# Designing a minibinder against 8-oxo-dGTP diphosphatase

How can a small protein grip a surface that mixes a strand's backbone, hydrophobic side chains and polar loops? Each polar group it buries gives up water and needs a new partner, while hydrophobic patches call for a matching shape. The target here is 8-oxo-dGTP diphosphatase from Treponema sp. J25, and the binder has 69 residues.

Target sequence: MRPGPLSFFVTSRTVVHSMNTIEVVAAIVYNDAAQILCTLRSHAMHNGGLWEFPGGKIEKGENPCEALQRELREELGIEVTLEKTPYGESQVPHGEAVIHLTAYKAYHRGGTFHLTEHAAYLWLDPAYLSSLRWSPADLPIVQKIYEGAPPFSS

Starting design: QKRFSFEEFASFFTKGTLEEFIKLAKANGFGNLHIKAKDPEDFKDILETILNLLINRAAKKDDDDDDDQ

In silico complex, binder last:
């Protein structure tokens, strides 16, 4: 145990746990036709009936890329190449918590598609992304893709 | 070229054949839509998606005209 100011954090439990943030990663997966993979949440799930980019929570000990490769394999059975730099982020309320979503561009490389949780998937031309009803966390990412937001002032 | 109404799509769900629904969607340019759902509510969400895509496609009017009349 080190002596010093760290001993004063014992009383900061309210500060550390005042916000519950759920860290989620998502992949904007492109195919060779430049279409984007969209997945439909089953109606029985929370936010059911809404479209999302595939992904999930970062598990203990994972970096974002590891989490995405795992989630894409588990949810869809696919393999991708991921860009290392995030494409965009969003934060939305979720009950008493905040969902912090980080999105990465990805490129489909292989695997055999199979759905384990989602009700459907769709390869969609980016020009039509606004036709889908998106999950609140994904919507800012969709808007950035659709409108071609400015690089640094967005 | 076919146009869809909500009632026309809904009739496929009352018949219960997923294969006929997929065939119709493919014929209207949705061959890249892949469905696993067995839950009736999931089919309603998918139907809404197809209708919204058809509306947006018609609004863009890229037009070949023999589609929209």

All structures and binding outcomes here are computed predictions, not measurements. At the start, the binder's first strand and its flanking loops pair with the backbone of target Ala119, Tyr121 and Trp123, while its third helix reaches from target His43 to Tyr128. Each mutant is made from the best design so far and compared with it, and only improvements are carried forward.

## 1. Ala37→Ile + Asp42→Glu

Would Ala37→Ile + Asp42→Glu be preferred over the starting design?

No, the start is predicted to bind better. Loop residue Ala37 pairs with the backbone of target Ala119, and Asp42, on the third helix, hydrogen-bonds to target Ser42 and the His43 backbone. Larger side chains may crowd this corner, but the mutant cannot be placed reliably.

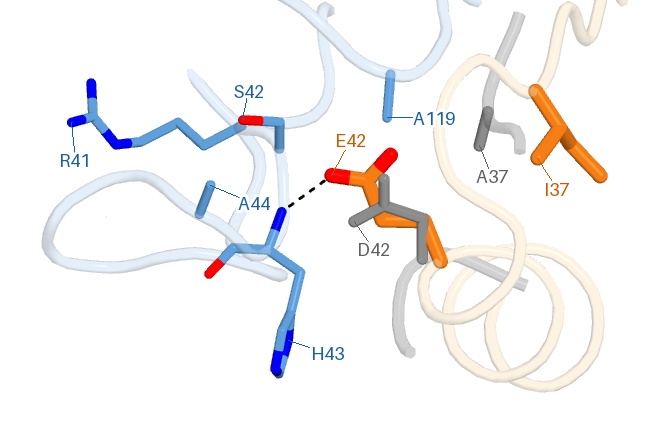
Asp42→Glu + Ala37→Ile near target Ser42, His43 and Ala119, with old side chains gray, new ones orange and target residues blue. Throughout, dashed lines are the polar contacts of just the one model drawn; the description keeps to bonds found in a majority of the models.

## 2. Asn32→Leu + Glu41→Lys + Asp42→Met

Does Asn32→Leu + Glu41→Lys + Asp42→Met retain, exceed or fall short of the start's predicted binding?

It falls short. Loop residue Asn32 pairs with target Trp123, and helical Glu41 rests against target His43. Methionine cannot reproduce Asp42's hydrogen bonding, a plausible cost, though no dependable complex emerges to show it.

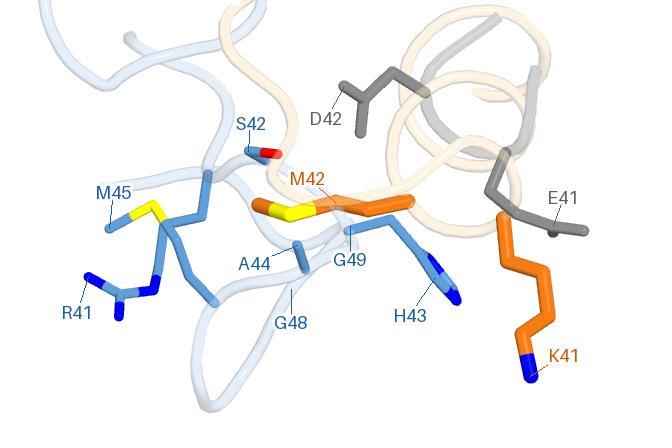
Asp42→Met + Glu41→Lys, laid onto the earlier pose, near target Ser42 and His43.

## 3. Asp45→Val + Arg57→Leu

If Asp45→Val + Arg57→Leu were made, would you expect a stronger or weaker binder?

Neither; predicted binding is comparable. On the third helix, Val45 gives up a hydrogen bond to target His43 but adds packing against target Leu40, perhaps an even trade. Binder position 57 only grazes target Tyr128 with either side chain.

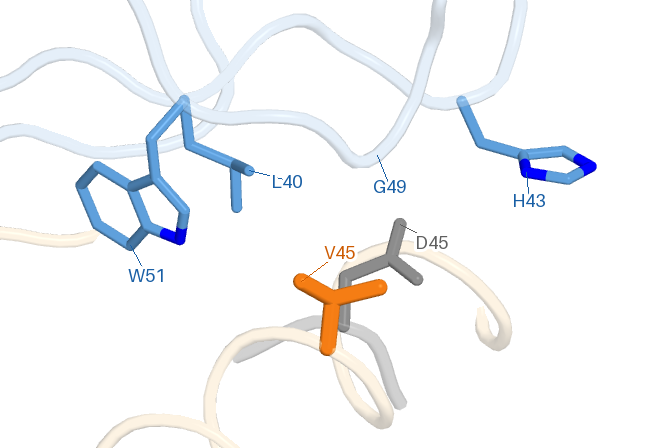
Asp45→Val among target Leu40, His43, Gly49 and Trp51.

## 4. Asn32→Asp + Asp42→Glu + Ile46→Leu

Is Asn32→Asp + Asp42→Glu + Ile46→Leu expected to bind worse?

Yes, worse. Helical Ile46 fits against target Leu40 and Ala120. The mutant alters that residue's branching, lengthens Asp42 and adds charge beside target Trp123. Its placement is uncertain, and no single change can be blamed.

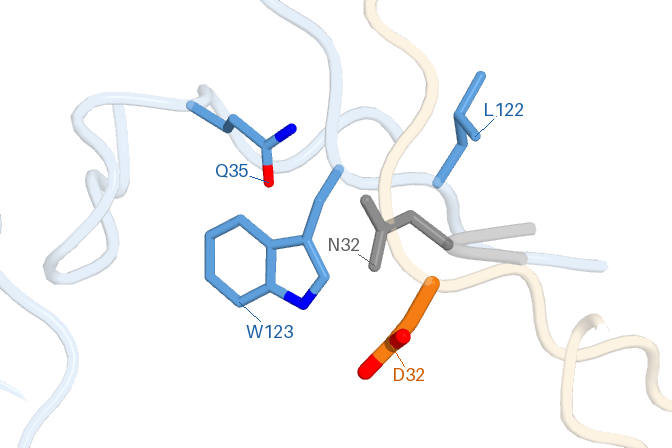
Asn32→Asp beside target Gln35, Leu122 and Trp123.

## 5. His34→Arg

Is His34→Arg predicted to improve on the starting design?

Yes, greatly, and it is carried forward. Both residues pair with and lie against target Tyr121, so the strand's local contacts do not explain the gain, although arginine can interact favorably with aromatic rings. Elsewhere, binder Phe30 now meets target Leu124 and Tyr128, and binder Asn52 meets target Ser131, while Asn32 loses its backbone bond to target Trp123. The benefit may come from this resettling.

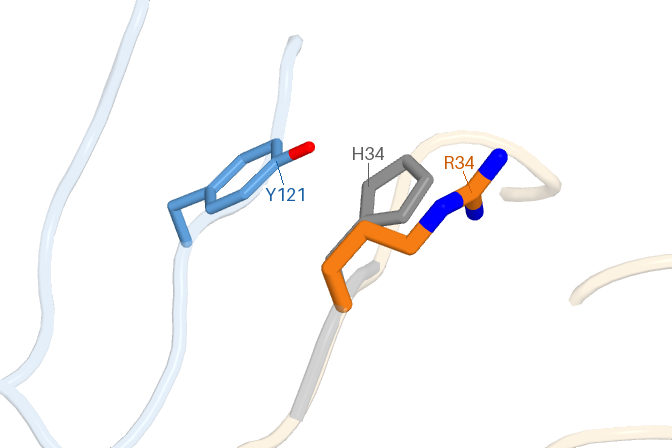
His34→Arg beside target Tyr121.

## 6. Glu48→Asp

Would Glu48→Asp be preferred over the best design so far?

No, the Glu48 design is predicted to bind better. Glutamate reaches from the helix to form a salt bridge with target Arg133. Aspartate keeps the charge but, being a carbon shorter, appears to lack the reach.

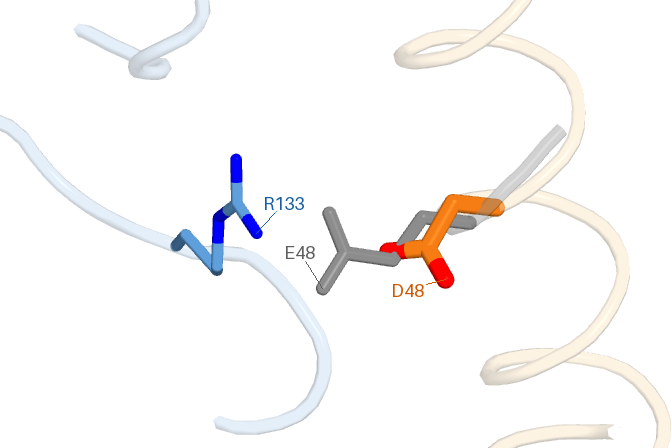
Glu48→Asp beside target Arg133.

## 7. Asn32→His + Arg34→Trp + Lys36→Val

Does Asn32→His + Arg34→Trp + Lys36→Val match, exceed or fall short of the best design so far?

Its predicted binding falls far short. These binder positions line up with target Trp123, Tyr121 and Ala119, and Lys36 also bonds to the backbone of target Leu115. Losing Arg34 is a reasonable suspect, but the changes are confounded and the mutant has no reliable pose.

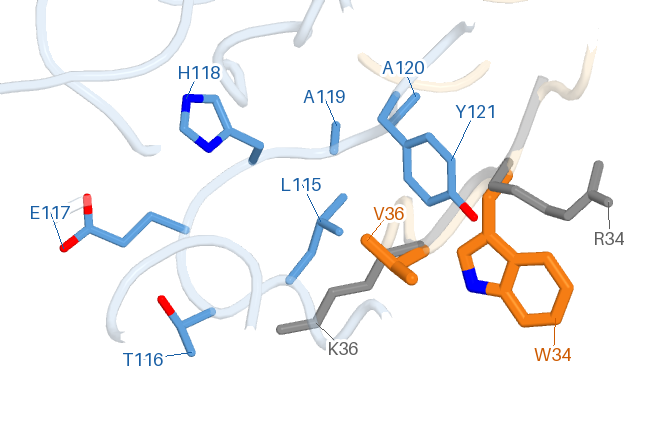
Lys36→Val + Arg34→Trp near target Leu115, Ala119 and Tyr121.

## 8. Phe30→Lys

Would you expect Phe30→Lys to give a stronger or weaker binder?

Much weaker, by prediction. This loop phenylalanine covers target Leu124 and Tyr128. A charged, flexible side chain probably suits that hydrophobic patch poorly, and no convincing bound arrangement remains.

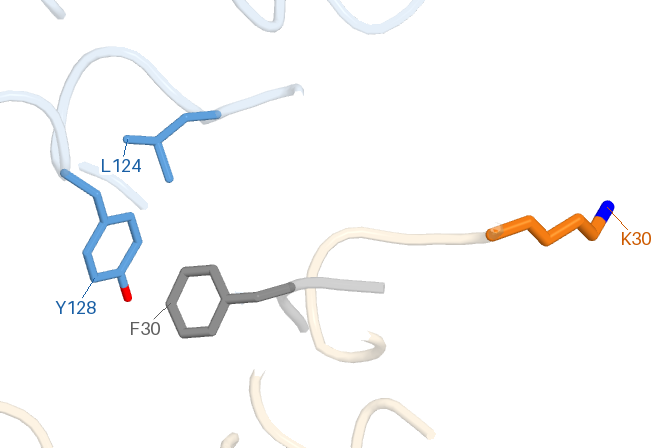
Phe30→Lys, laid onto the earlier pose, beside target Leu124 and Tyr128.

## 9. Asn32→Phe + Asn52→Glu + Asp64→Thr

Is Asn32→Phe + Asn52→Glu + Asp64→Thr predicted to bind worse?

Yes, far worse. Binder Asn32 currently hydrogen-bonds to target Gln35, Asn52 touches target Ser131, and Asp64, late in the helix, has no lasting contact. Bulk at 32 or charge at 52 could be responsible, but the modelled complex is too uncertain to tell.

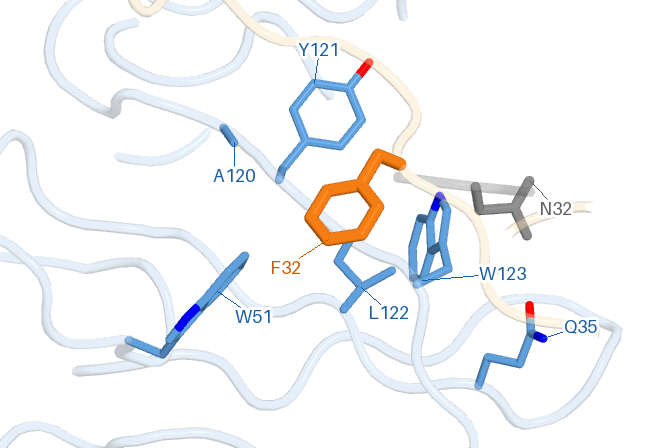
Asn32→Phe near target Gln35, Leu122 and Trp123.

## 10. Asn32→Gly + Lys60→Arg

Is Asn32→Gly + Lys60→Arg predicted to be an improvement?

Yes, and both changes are kept. Gly32 sheds asparagine's side-chain contacts but restores the backbone bond to target Trp123, perhaps because glycine lets the loop bend more freely. Helical Arg60 lies against target Ala127 and Tyr128, as lysine does. Neither change can take sole credit.

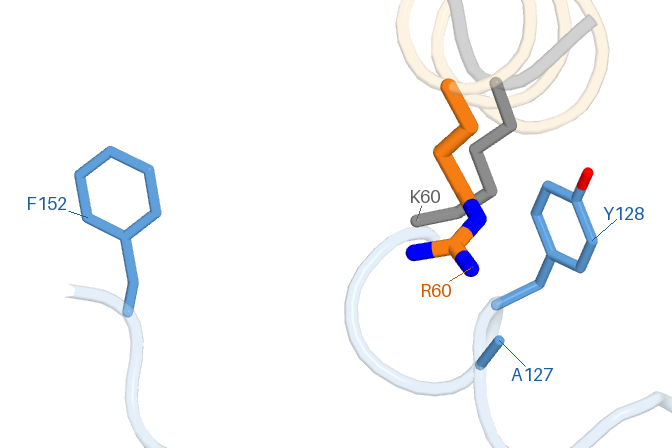
Lys60→Arg near target Ala127, Tyr128 and Phe152.

## 11. Gly32→Leu + Asn56→Phe

Would Gly32→Leu + Asn56→Phe be preferred for engaging the target?

No, the best design so far is predicted to bind far better. Leu32 keeps the backbone bond to target Trp123. Helical Phe56 touches target Tyr128 and Ser131 but loses asparagine's hydrogen bond to that serine. This loss, or a less flexible loop, may account for the drop.

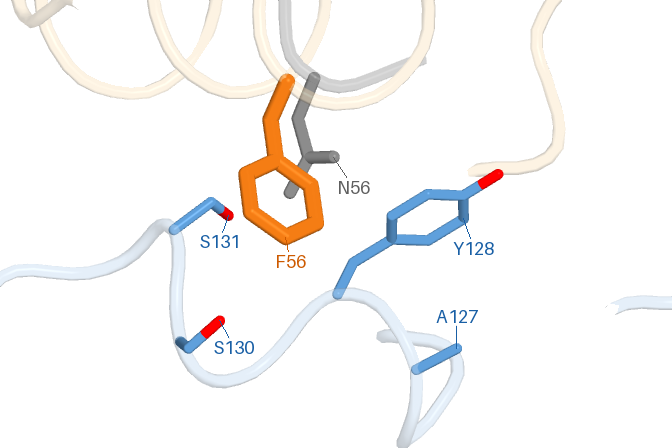
Asn56→Phe near target Tyr128 and Ser131.

## 12. Leu33→Thr

Does Leu33→Thr retain, exceed or fall short of the current predicted binding?

It falls far short. Leu33 extends from the strand onto target Leu122, whereas the smaller, polar threonine finds no stable partner. The binder shifts, losing Phe30's contact with target Leu124 and the bonds from Arg34 and Lys36 to target Tyr121 and Leu115. Leucine therefore seems to anchor the strand.

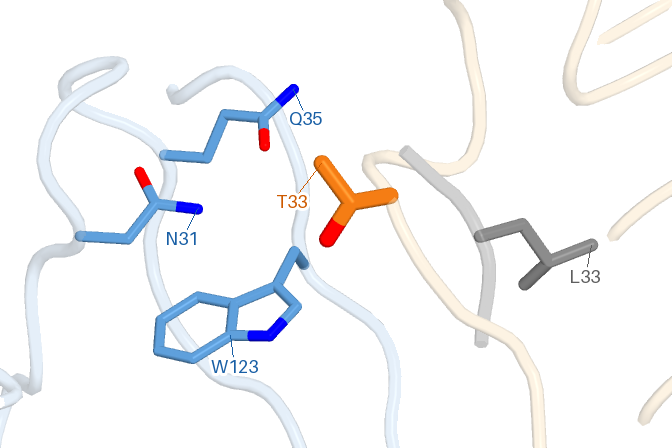
Leu33→Thr, with the old binder laid onto the new pose, near target Asn31, Gln35 and Trp123.

## 13. Phe30→Glu

If Phe30→Glu were made, would predicted binding be stronger or weaker?

Far weaker. Glutamate leaves target Leu124 and Tyr128 and merely brushes target Gln35 and Trp123. Since both charges fare badly here, the likely cause is loss of hydrophobic packing.

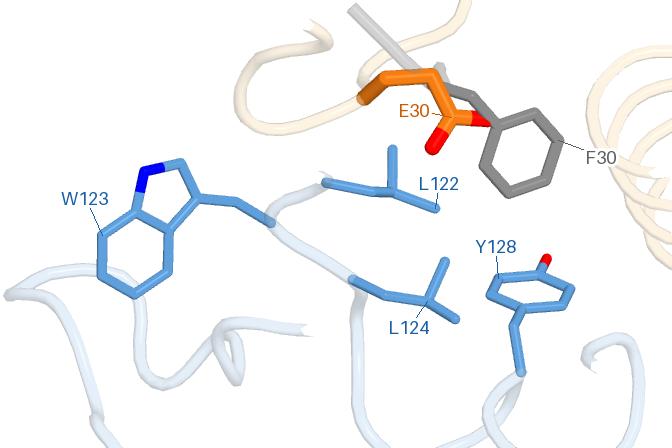
Phe30→Glu near target Trp123, Leu124 and Tyr128.

## 14. Ile35→Ala + Lys36→Val + Ala37→Ser

Is Ile35→Ala + Lys36→Val + Ala37→Ser expected to bind worse?

No, better, and all three are carried forward. Val36 loses lysine's hydrogen bond to target Leu115 but still lies against it. Val36 and Ser37 both gain packing with target Ala119 and keep their backbone bonds to it, while strand position 35 stays marginal. A snugger fit may explain the shared gain. Val36 also appears in mutant 7, so a losing combination need not condemn each member.

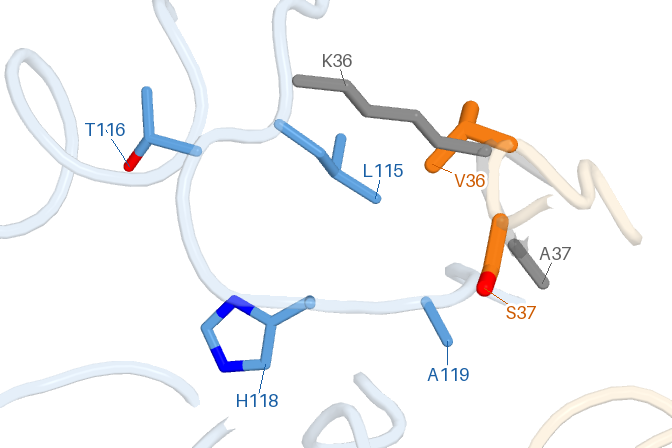
Lys36→Val + Ala37→Ser near target Leu115 and Ala119.

## 15. Leu53→Asn

Is Leu53→Asn predicted to improve on the best design so far?

No, it is a large step backward. Helical Leu53 sits against target Leu124 and Ser131. Asparagine is similar in size, but its amide is probably costly to bury beside leucine, and the mutant finds no well-defined position.

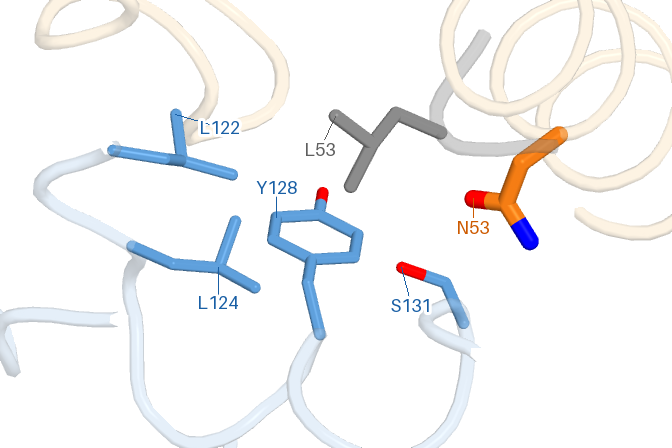
Leu53→Asn among target Leu122, Leu124, Tyr128 and Ser131.

## 16. Asp45→Tyr

Would Asp45→Tyr be preferred over the best design so far?

No; neither is predicted to bind better. Asp45 by now bonds to target His43 and forms a salt bridge with target Arg133. Tyrosine trades these for added packing against target His43 and Gly48. Binder Asp39 picks up a bond to His43, while Asp42 loses its bond to target Ser42. Gains and losses apparently cancel.

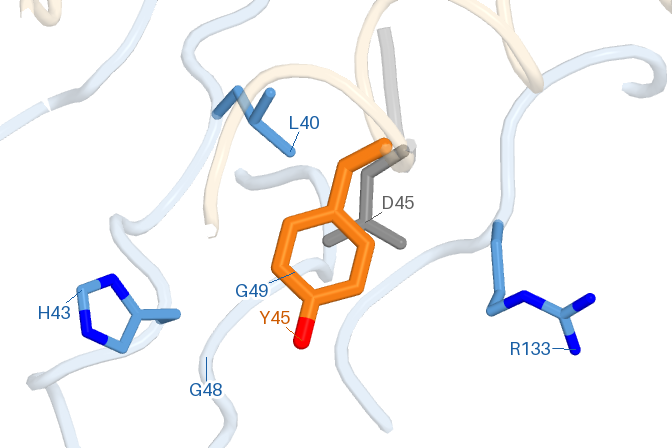
Asp45→Tyr among target Leu40, His43, Gly48, Gly49 and Arg133.

## 17. Asp45→Tyr + Asn52→Asp + Arg57→Lys

Does Asp45→Tyr + Asn52→Asp + Arg57→Lys retain, exceed or fall short of the current predicted binding?

It retains it. Tyr45 behaves as before, Asp52 forms a salt bridge with target Arg133, and Lys57 meets target Tyr128 as arginine does. The new bridge brings no net gain, perhaps offset by binder Leu53 leaving target Ser131.

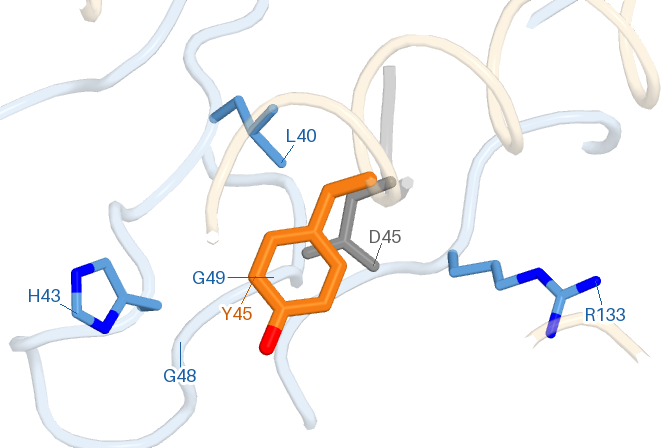
Asp45→Tyr near target Leu40, His43 and Arg133.

## 18. Ala10→Val + Asp45→Tyr

Would you expect Ala10→Val + Asp45→Tyr to be stronger or weaker?

Neither; modelled binding is comparable. Position 10, in the binder's first helix, has no persistent target contact either way, and Tyr45 repeats its exchange of polar bonds for packing.

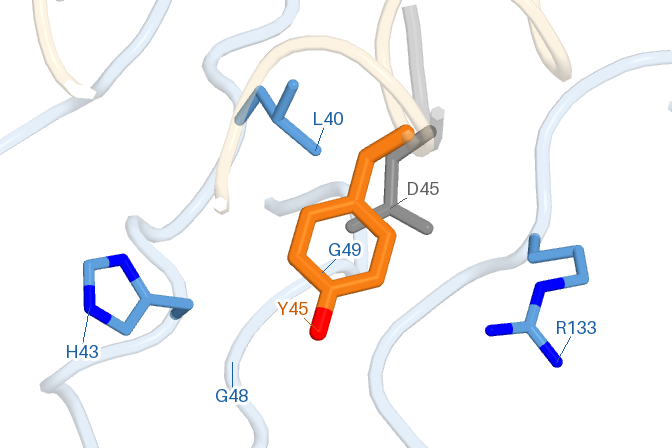
Asp45→Tyr beside target His43, Gly48 and Gly49.

## 19. Leu33→Met + Ala35→Leu

Is Leu33→Met + Ala35→Leu predicted to bind worse?

Yes, far worse. Met33 still meets target Leu122, and Leu35 only skims target Ala119 and Ala120. Binder Ile46 gains contact with target Trp51, while Asp42 loses its bond to target Ser42. These modest differences do not explain so large a drop.

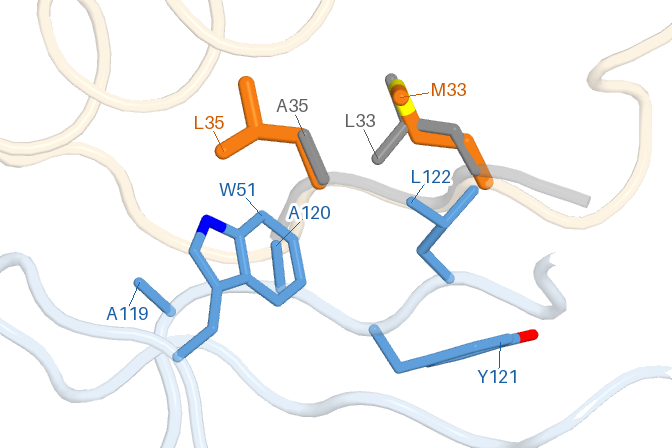
Leu33→Met + Ala35→Leu near target Trp51, Ala120 and Leu122.

## What this target wants

The best design overall is mutant 14, predicted to bind far better than the start. It carries Asn32→Gly + His34→Arg + Ile35→Ala + Lys36→Val + Ala37→Ser + Lys60→Arg.

Final sequence: QKRFSFEEFASFFTKGTLEEFIKLAKANGFGGLRAVSKDPEDFKDILETILNLLINRAARKDDDDDDDQ

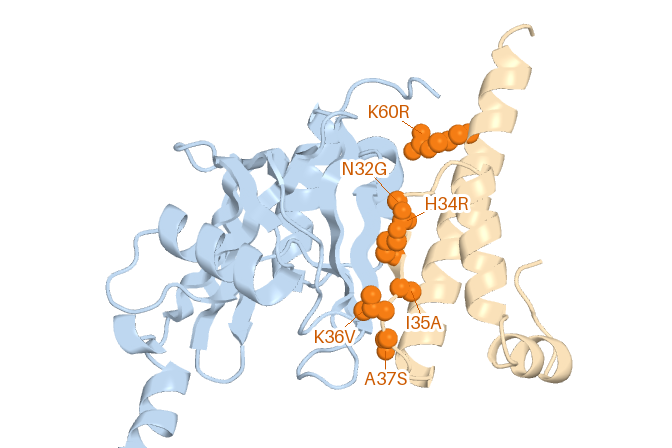
The final complex, with the target pale blue, the binder pale orange and side chains that differ from the start as orange spheres.

The predictions favor backbone pairing from binder positions 32, 34, 36 and 37 to target Trp123, Tyr121 and Ala119. Arginine at 34 is the only improvement shown in isolation. Gly32 with Arg60, and Ala35 with Val36 and Ser37, are favored as groups.

They also favor hydrophobic Phe30, Leu33 and Leu53 over the patch formed by target Leu122, Leu124 and Tyr128, and an acid at 48 long enough to reach target Arg133. Binder Asp42 and Asn56, which bond to target Ser42 and Ser131, seem worth keeping, though that evidence comes from combined changes. Position 45 is tolerant, accepting aspartate, valine or tyrosine.

The predictions argue against charge at 30, polar replacements at 33 or 53, and a shorter acid at 48. More tentatively, they disfavor bulk at 32 and the pairing of Met33 with Leu35.